Engineer: The target is flagellar protein FliL from Dissulfurispira sp.: MQLDPFITNIGSGKRFLKFSISIELSTPAMAEKAKAKTGMIRDAIIMLITSKTPDDVSSSEGKQQLKDELVTRLNQILGEDSIKNIYFTDFVMQ

The starting antibody Fv, numbered sequentially along each chain, is: VH: QVQLQESGPGLVKPSETLSLTCSISGVSLSSALWSWIRQSPGKGLEWIGYIVVGGSANYNPSLKSRLTISVDTSKNQFSLKITSVTAADTAVYYCASIDFDESFALAYWGQGTPVTVSS VL: EIVLTQSPATLSVSPGGRASLSCRASQSIGTKLSWYQQKPGQAPRLVIYGDSNRATDISPRFSGSRSGTDFNLTISRMQSGDFAVYFCQQTKSDPWTFGQGTKLEIK

The predicted pose of the binder on its target:
Amino acid sequence: MQLDPFITNIGSGKRFLKFSISIELSTPAMAEKAKAKTGMIRDAIIMLITSKTPDDVSSSEGKQQLKDELVTRLNQILGEDSIKNIYFTDFVMQ
Amino acid sequence: QVQLQESGPGLVKPSETLSLTCSISGVSLSSALWSWIRQSPGKGLEWIGYIVVGGSANYNPSLKSRLTISVDTSKNQFSLKITSVTAADTAVYYCASIDFDESFALAYWGQGTPVTVSS
Amino acid sequence: EIVLTQSPATLSVSPGGRASLSCRASQSIGTKLSWYQQKPGQAPRLVIYGDSNRATDISPRFSGSRSGTDFNLTISRMQSGDFAVYFCQQTKSDPWTFGQGTKLEIK
């Protein structure tokens, strides 16, 4: 499930992060439920990303921790075991 | 296709609040930065400010004390308020998208809405 | 605040001719300069971003260039739809500012 791109502030408000996320659902049957909750999903992603510093998301380790947190948070929204994995398909900071 | 449309009163009394809304279709509000611009014969094009979902607004310092830009993600809209308006606030008001990948250029514009400040 | 000075204020060009419009920044802005076209009764339209990159669906007859703080928009083989007012804009430093415009009209 590919989400529309995100752009938001990161750090103290002068840095911008543009990123794209693909969600791997555990089963195809979850697609309708995930689509119905796209607004909640996008809000949760933005809230988590804006809580991070540029350093938190700059390294491979930082990005992996972010993915793990996102999977946890989205499974709380969609129900446990709904999300198999998350991929950053674009990730640009300025 | 991304489309932007301004709406709001065309006439505002001096000292009152100018309030405008921009409705966006074809893209999520969280997929771009969003700006207000105005144009008048006396001052030409003037950048008012921009906002991003999940962040704060950034305002032109000359207007900052009177400005509020806010978002409504449930309606896919963003808005402008200017308090204590005077004749100097008479202009055509545009909303526009800011493109991160195009050097923060104003990629898509609304058609503009004229606002007159008059008794 | 960065001032953008456009010249000339009005430029007359015959159809099929070539126009060169100037925008000078009061201080260094790197490549953070865009150009907009505005026809009567219409909103501005993005033509050039990043000093030299054409926006989507803009004819290759439009080109932008930079030398230091001097920026130029060149339009070759002028067509009827190219006669408009052109504005430059900088996005290097807050507040973002526009030039006052150059009116490109039929000679």
């Amino acid at each position: 499930m590919q989400l529309d791109p995100f752009i938001t502030n990161i750090g103290s408000g002068k840095r911008f992060l543009k990123f794209s996320i693909s969600i791997e659902l555990s089963t195809p049957a979850m697609a309708e439920k995930a689509k119905a909750k796209t607004g909640m999903i996008r809000d949760a992603i933005i809230m988590l990303i804006t809580s991070k510093t540029p350093d938190d998301v700059s390294s491979s380790e930082g990005k992996q921790q972010l993915k793990d947190e996102l999977v946890t948070r989205l499974n709380q929204i969609l129900g446990e075991d709904s999300i198999k994995n998350i991929y950053f398909t674009d990730f640009v900071m300025q | 296709q991304v489309q932007l449309q301004e709406s709001g009163p065309g006439l505002v009394k001096p000292s009152e609040t100018l309030s405008l809304t921009c409705s966006i279709s074809g893209v999520s509000l969280s997929s771009a930065l969003w700006s207000w611009i105005r144009q008048s014969p006396g001052k030409g094009l003037e950048w008012i400010g921009y906002i991003v979902v999940g962040g704060s607004a950034n305002y032109n310092p000359s207007l900052k004390s009177r400005l509020t830009i806010s978002v409504d993600t449930s309606k896919n809209q963003f808005s402008l308020k200017i308090t204590s308006v005077t004749a100097a606030d008479t202009a055509v008001y545009y909303c526009a998208s800011i493109d991160f990948d195009e050097s923060f250029a104003l990629a898509y514009w609304g058609q503009g809405t004229p606002v007159t400040v008059s008794s | 605040e960065i001032v953008l000075t456009q010249s000339p204020a009005t430029l007359s060009v015959s159809p099929g001719g070539r126009a060169s419009l100037s925008c000078r920044a009061s201080q260094s802005i790197g490549t953070k300069l865009s150009w907009y076209q505005q026809k009567p009764g219409q909103a501005p339209r993005l033509v050039i971003y990043g000093d030299s990159n054409r926006a989507t669906d803009i004819s290759p007859r439009f080109s932008g260039s930079r030398s230091g703080t001097d920026f130029n928009l060149t339009i070759s083989r002028m067509q009827s739809g190219d006669f408009a007012v052109y504005f430059c804009q900088q996005t290097k430093s807050d507040p973002w500012t526009f030039g006052q415009g150059t009116k490109l009209e039929i000679k």

Analyst: Every structure and outcome here comes from prediction rather than measurement.

Engineer: What does VH F100->Y + F104->L do?

Analyst: It is expected to reduce affinity sharply. In the starting design, our template, VH F100 rests against target I7, F16, K18, V92 and Q94, and VH F104 against target F16. The candidate has no reliable pose, so the added hydroxyl, the lost ring or both could be responsible.

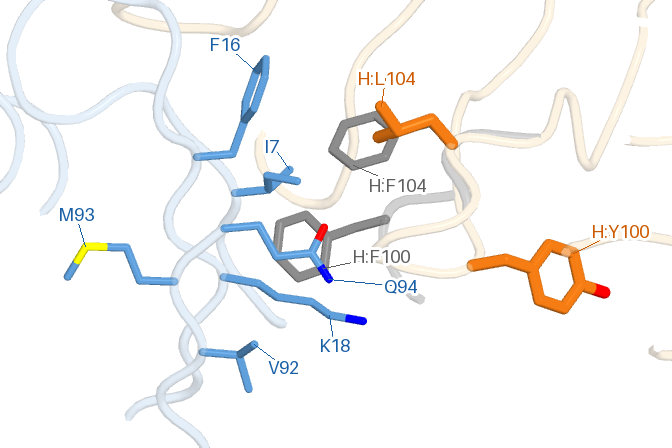
VH F100->Y + F104->L overlaid on the template's pose, with old side chains gray, new ones orange and target residues, including I7, F16 and K18, blue. Dashes in these pictures mark polar contacts in a single prediction; some don't hold up in repeat predictions, and the text doesn't count them.

Engineer: And VH S30->F + F100->S?

Analyst: By the model, binding is far less likely. VH S30 pairs backbones with target I7, hydrogen-bonds to target R42 and touches target I46. With bulk added there and the VH F100 ring removed, the Fv cannot be placed confidently. Neither swap is isolated, and neither is kept.

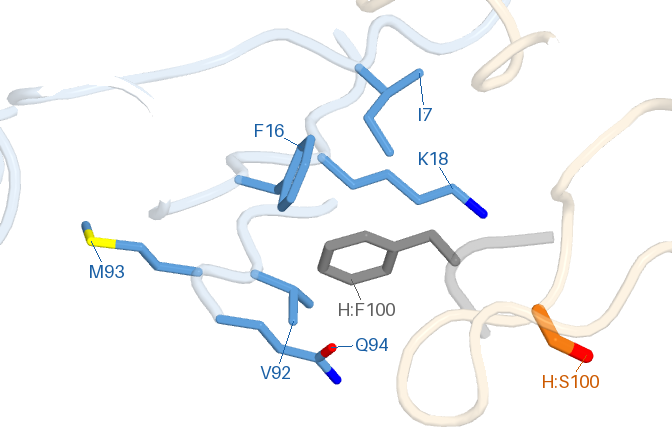
VH F100->S overlaid on the template's pose, near target I7, F16 and V92.

Engineer: How about VH Y50->W + F100->L?

Analyst: Predicted affinity falls, so the template stays. Both original rings lie against target F16, while the candidate's placement is uncertain. Both replacements are hydrophobic, which suggests that shape matters too at one position or both.

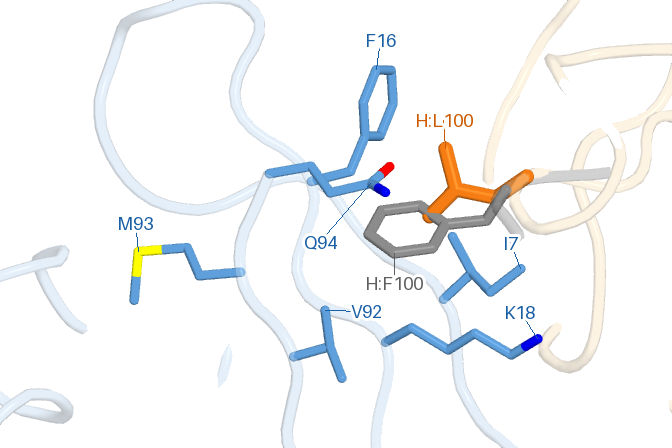
VH F100->L beside target I7, F16 and K18.

Engineer: What about VL T91->S?

Analyst: Expected affinity is essentially unchanged, and the template keeps threonine. Neither residue touches the target consistently, so the missing methyl probably matters little.

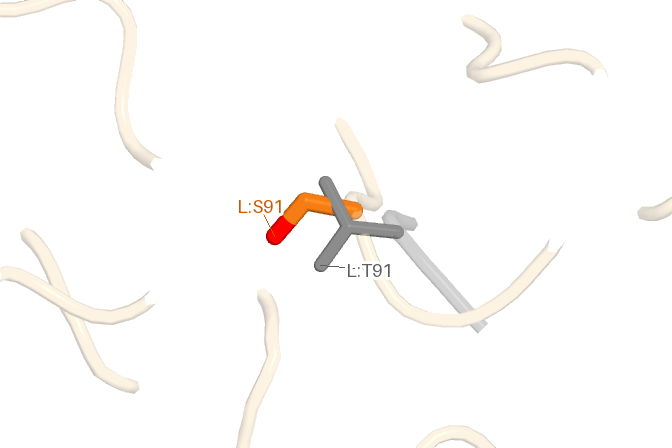
VL T91->S, with no target residue close enough to draw.

Engineer: What comes of VH S31->G + L33->N?

Analyst: This candidate is less likely to bind, by the model, and is dropped. VH S31 hydrogen-bonds to the backbone of target P5, and VH L33 covers target I7 and F16. No dependable pose emerges afterward. Losing the hydroxyl or putting a polar amide against hydrophobic residues could each hurt.

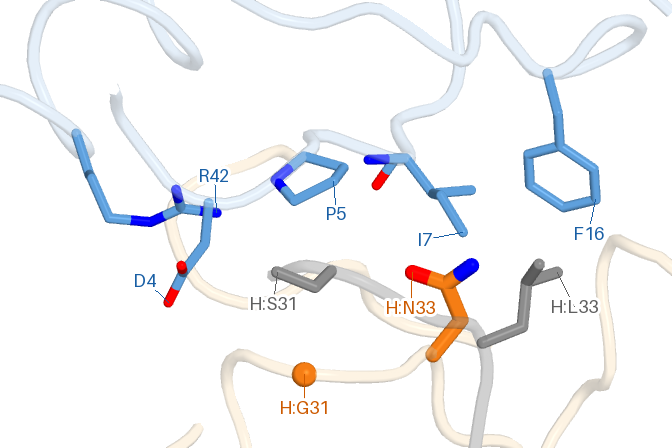
VH S31->G + L33->N near target P5, I7 and F16.

Engineer: And VH F104->Y?

Analyst: Predicted affinity holds about level, so the swap is not adopted. Packing against target F16 gives way to a hydrogen bond with target Q94, and the VH S56 backbone gains one to target N9. The gains and the loss may cancel.

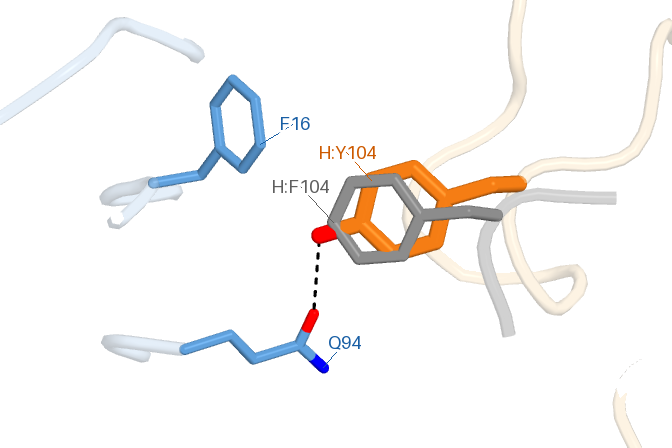
VH F104->Y with target F16 and Q94.

Engineer: How does VH Y50->V fare?

Analyst: It is expected to enhance affinity, and the candidate becomes the template. Tyrosine leans on target F16, whereas valine only grazes it. Elsewhere, the VH S56 backbone hydrogen-bonds to target N9, VH N58 bonds to the backbone of target G13, and VH F100 reaches target L17. VH S28 and S30 lose their bonds to target R42, and VH S30 its backbone pairing with target I7. The smaller side chain may let the Fv settle differently.

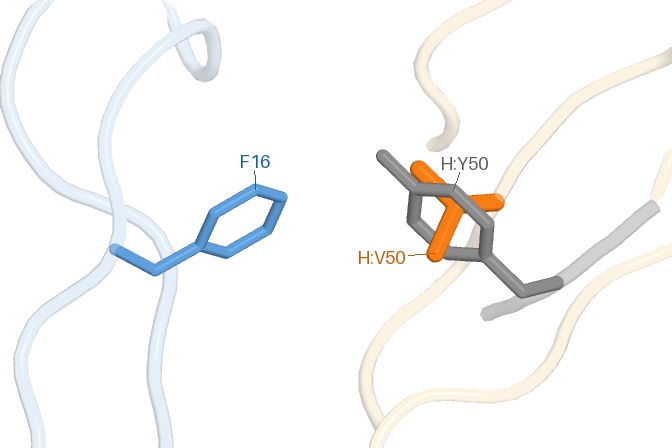
VH Y50->V beside target F16.

Engineer: What about VH V52->R?

Analyst: The model makes binding much less likely, so valine stays. It sits against target I7 and T8, and arginine leaves no convincing pose. A long, charged side chain probably fits poorly in that space.

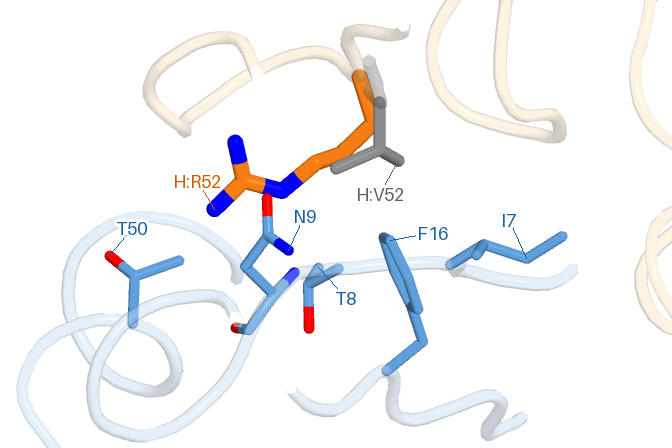
VH V52->R near target I7, T8 and N9.

Engineer: And VH F100->Y + F104->S?

Analyst: A large loss of affinity is expected, and the template stands. VH F100 contacts target I7, F16, L17, K18, V92 and Q94, while VH F104 meets target F16 and Q94. The candidate's pose is unresolved. Both candidates with VH Y100 fare badly, but both also alter VH F104, so tyrosine cannot be singled out.

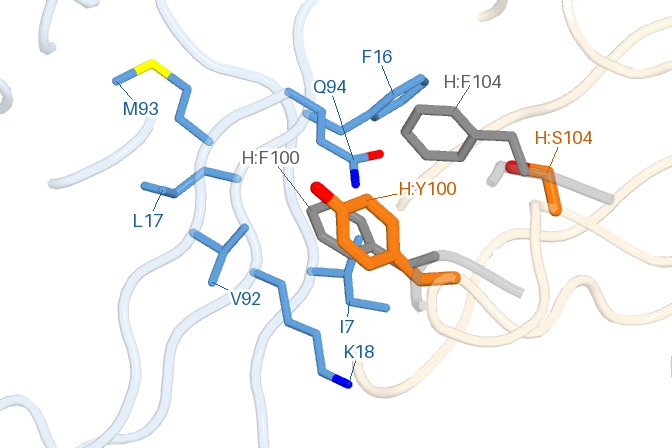
VH F100->Y + F104->S near target F16, L17 and Q94.

Engineer: What does VH S56->Y do?

Analyst: Binding becomes more likely, by the model, and the swap joins the template. The backbone hydrogen bond to target N9 persists, and tyrosine now also lies against that residue. Its broad ring plausibly supplies contact surface that serine lacks.

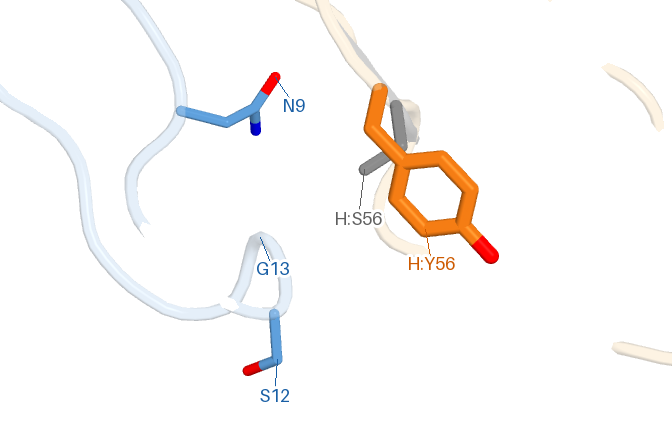
VH S56->Y with target N9, S12 and G13.

Engineer: How about VH N58->R?

Analyst: That is expected to reduce affinity, so asparagine remains. Its hydrogen bond to the backbone of target G13 is exchanged for arginine's contact with target F16. A short amide seems better matched to this target loop.

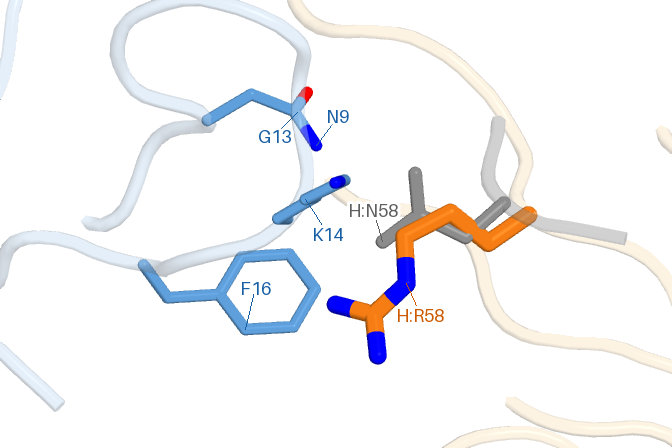
VH N58->R near target G13, K14 and F16.

Engineer: And VL D94->Q?

Analyst: Predicted affinity rises, and the template takes the swap. Aspartate forms a salt bridge with target K14, whereas glutamine rests against that lysine. A longer, neutral side chain may fit better or shed water more cheaply, though the contacts alone do not establish why.

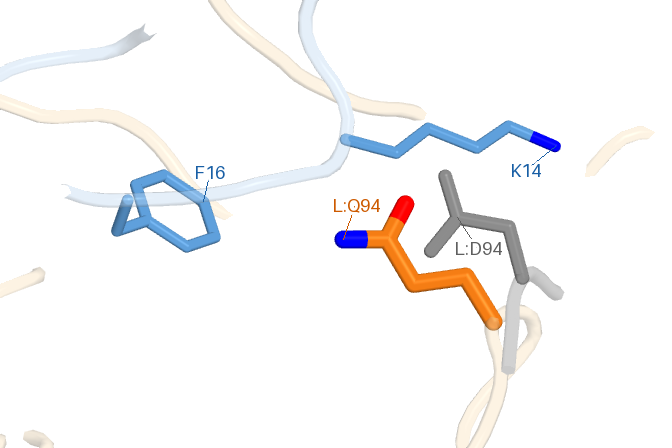
VL D94->Q beside target K14 and F16.

Engineer: What comes of VH V53->I + E102->M?

Analyst: Together they are expected to enhance affinity, and both carry forward. VH V53 only brushes target I7, and isoleucine brushes target I7 and I46. VH position 102 has no lasting target contact either way. VL W96 newly meets target F16, so the benefit may be indirect, and neither swap can take sole credit.

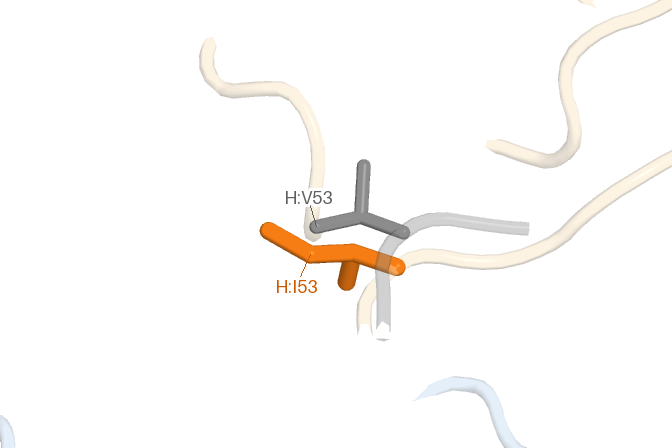
VH V53->I, with no target residue near enough to show.

Engineer: What about VH Y56->F?

Analyst: Binding is about equally likely, by the model, so the template retains tyrosine. Phenylalanine loses the hydrogen bond to the backbone of target G11, but keeps its own backbone bond to target N9 and the packing against target N9 and S12. The ring appears to matter more than the hydroxyl.

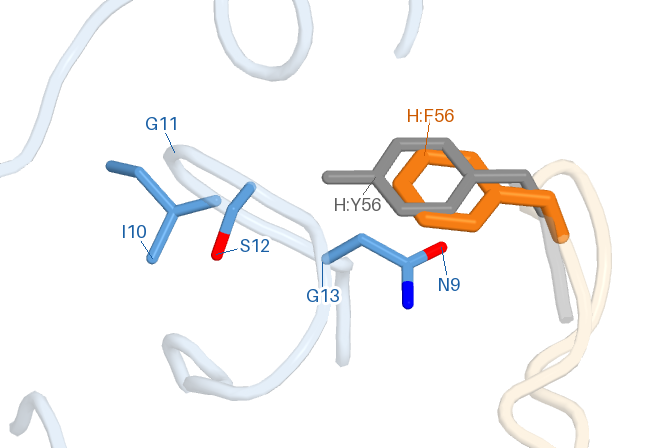
VH Y56->F with target N9, G11 and S12.

Engineer: And VH F100->S?

Analyst: Expected affinity drops steeply, and the swap is rejected. VH F100 spans target I7, F16, L17, K18, V92 and Q94, and its backbone bonds to that glutamine. With serine there is no trustworthy pose. This swap stands alone, suggesting that the ring anchors the interface.

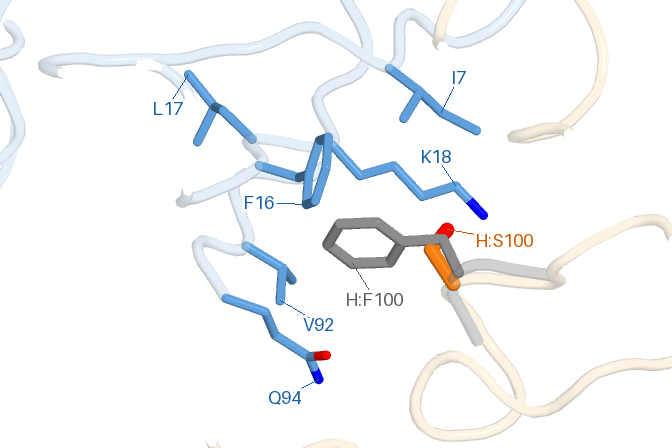
VH F100->S near target I7, F16, L17 and V92.

Engineer: Which design is best overall?

Analyst: The one carrying VH Y50->V + V53->I + S56->Y + E102->M and VL D94->Q. Its interface is confidently predicted, and by the model it is far more likely to bind than the start. Its sequence is: VH: QVQLQESGPGLVKPSETLSLTCSISGVSLSSALWSWIRQSPGKGLEWIGVIVIGGYANYNPSLKSRLTISVDTSKNQFSLKITSVTAADTAVYYCASIDFDMSFALAYWGQGTPVTVSS VL: EIVLTQSPATLSVSPGGRASLSCRASQSIGTKLSWYQQKPGQAPRLVIYGDSNRATDISPRFSGSRSGTDFNLTISRMQSGDFAVYFCQQTKSQPWTFGQGTKLEIK

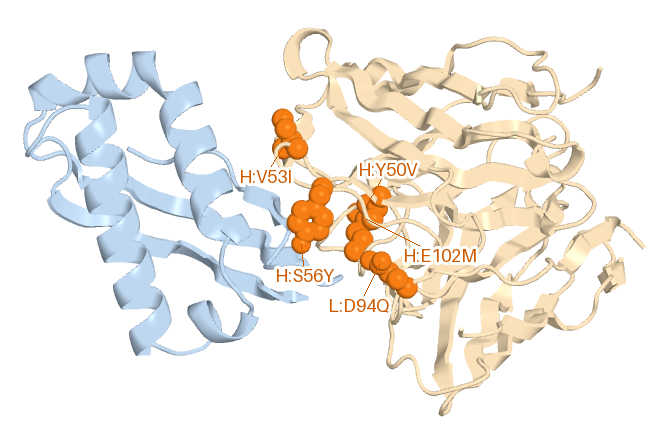
The final complex, with the target pale blue, the binder pale orange and side chains changed from the start as orange spheres.

Engineer: What does this target want from a binder?

Analyst: The predictions favor hydrophobic cover over the target's strands around I7 and F16, centered on VH F100 and supported by VH L33, V52 and F104 and VL W96. Polar contacts accompany it: VH D101 forms a salt bridge with target K18, and VL K32 hydrogen-bonds to target Q94, though neither is varied. They also favor compact valine at VH 50, an aromatic ring at VH 56 against target N9 and S12, and glutamine at VL 94, which in the final design touches target K14 and bonds to its backbone.

They disfavor serine at VH 100 and arginine at VH 52 or 58. Tyrosine or leucine at VH 100 and asparagine at VH 33 also warrant caution, although that evidence comes only from paired swaps.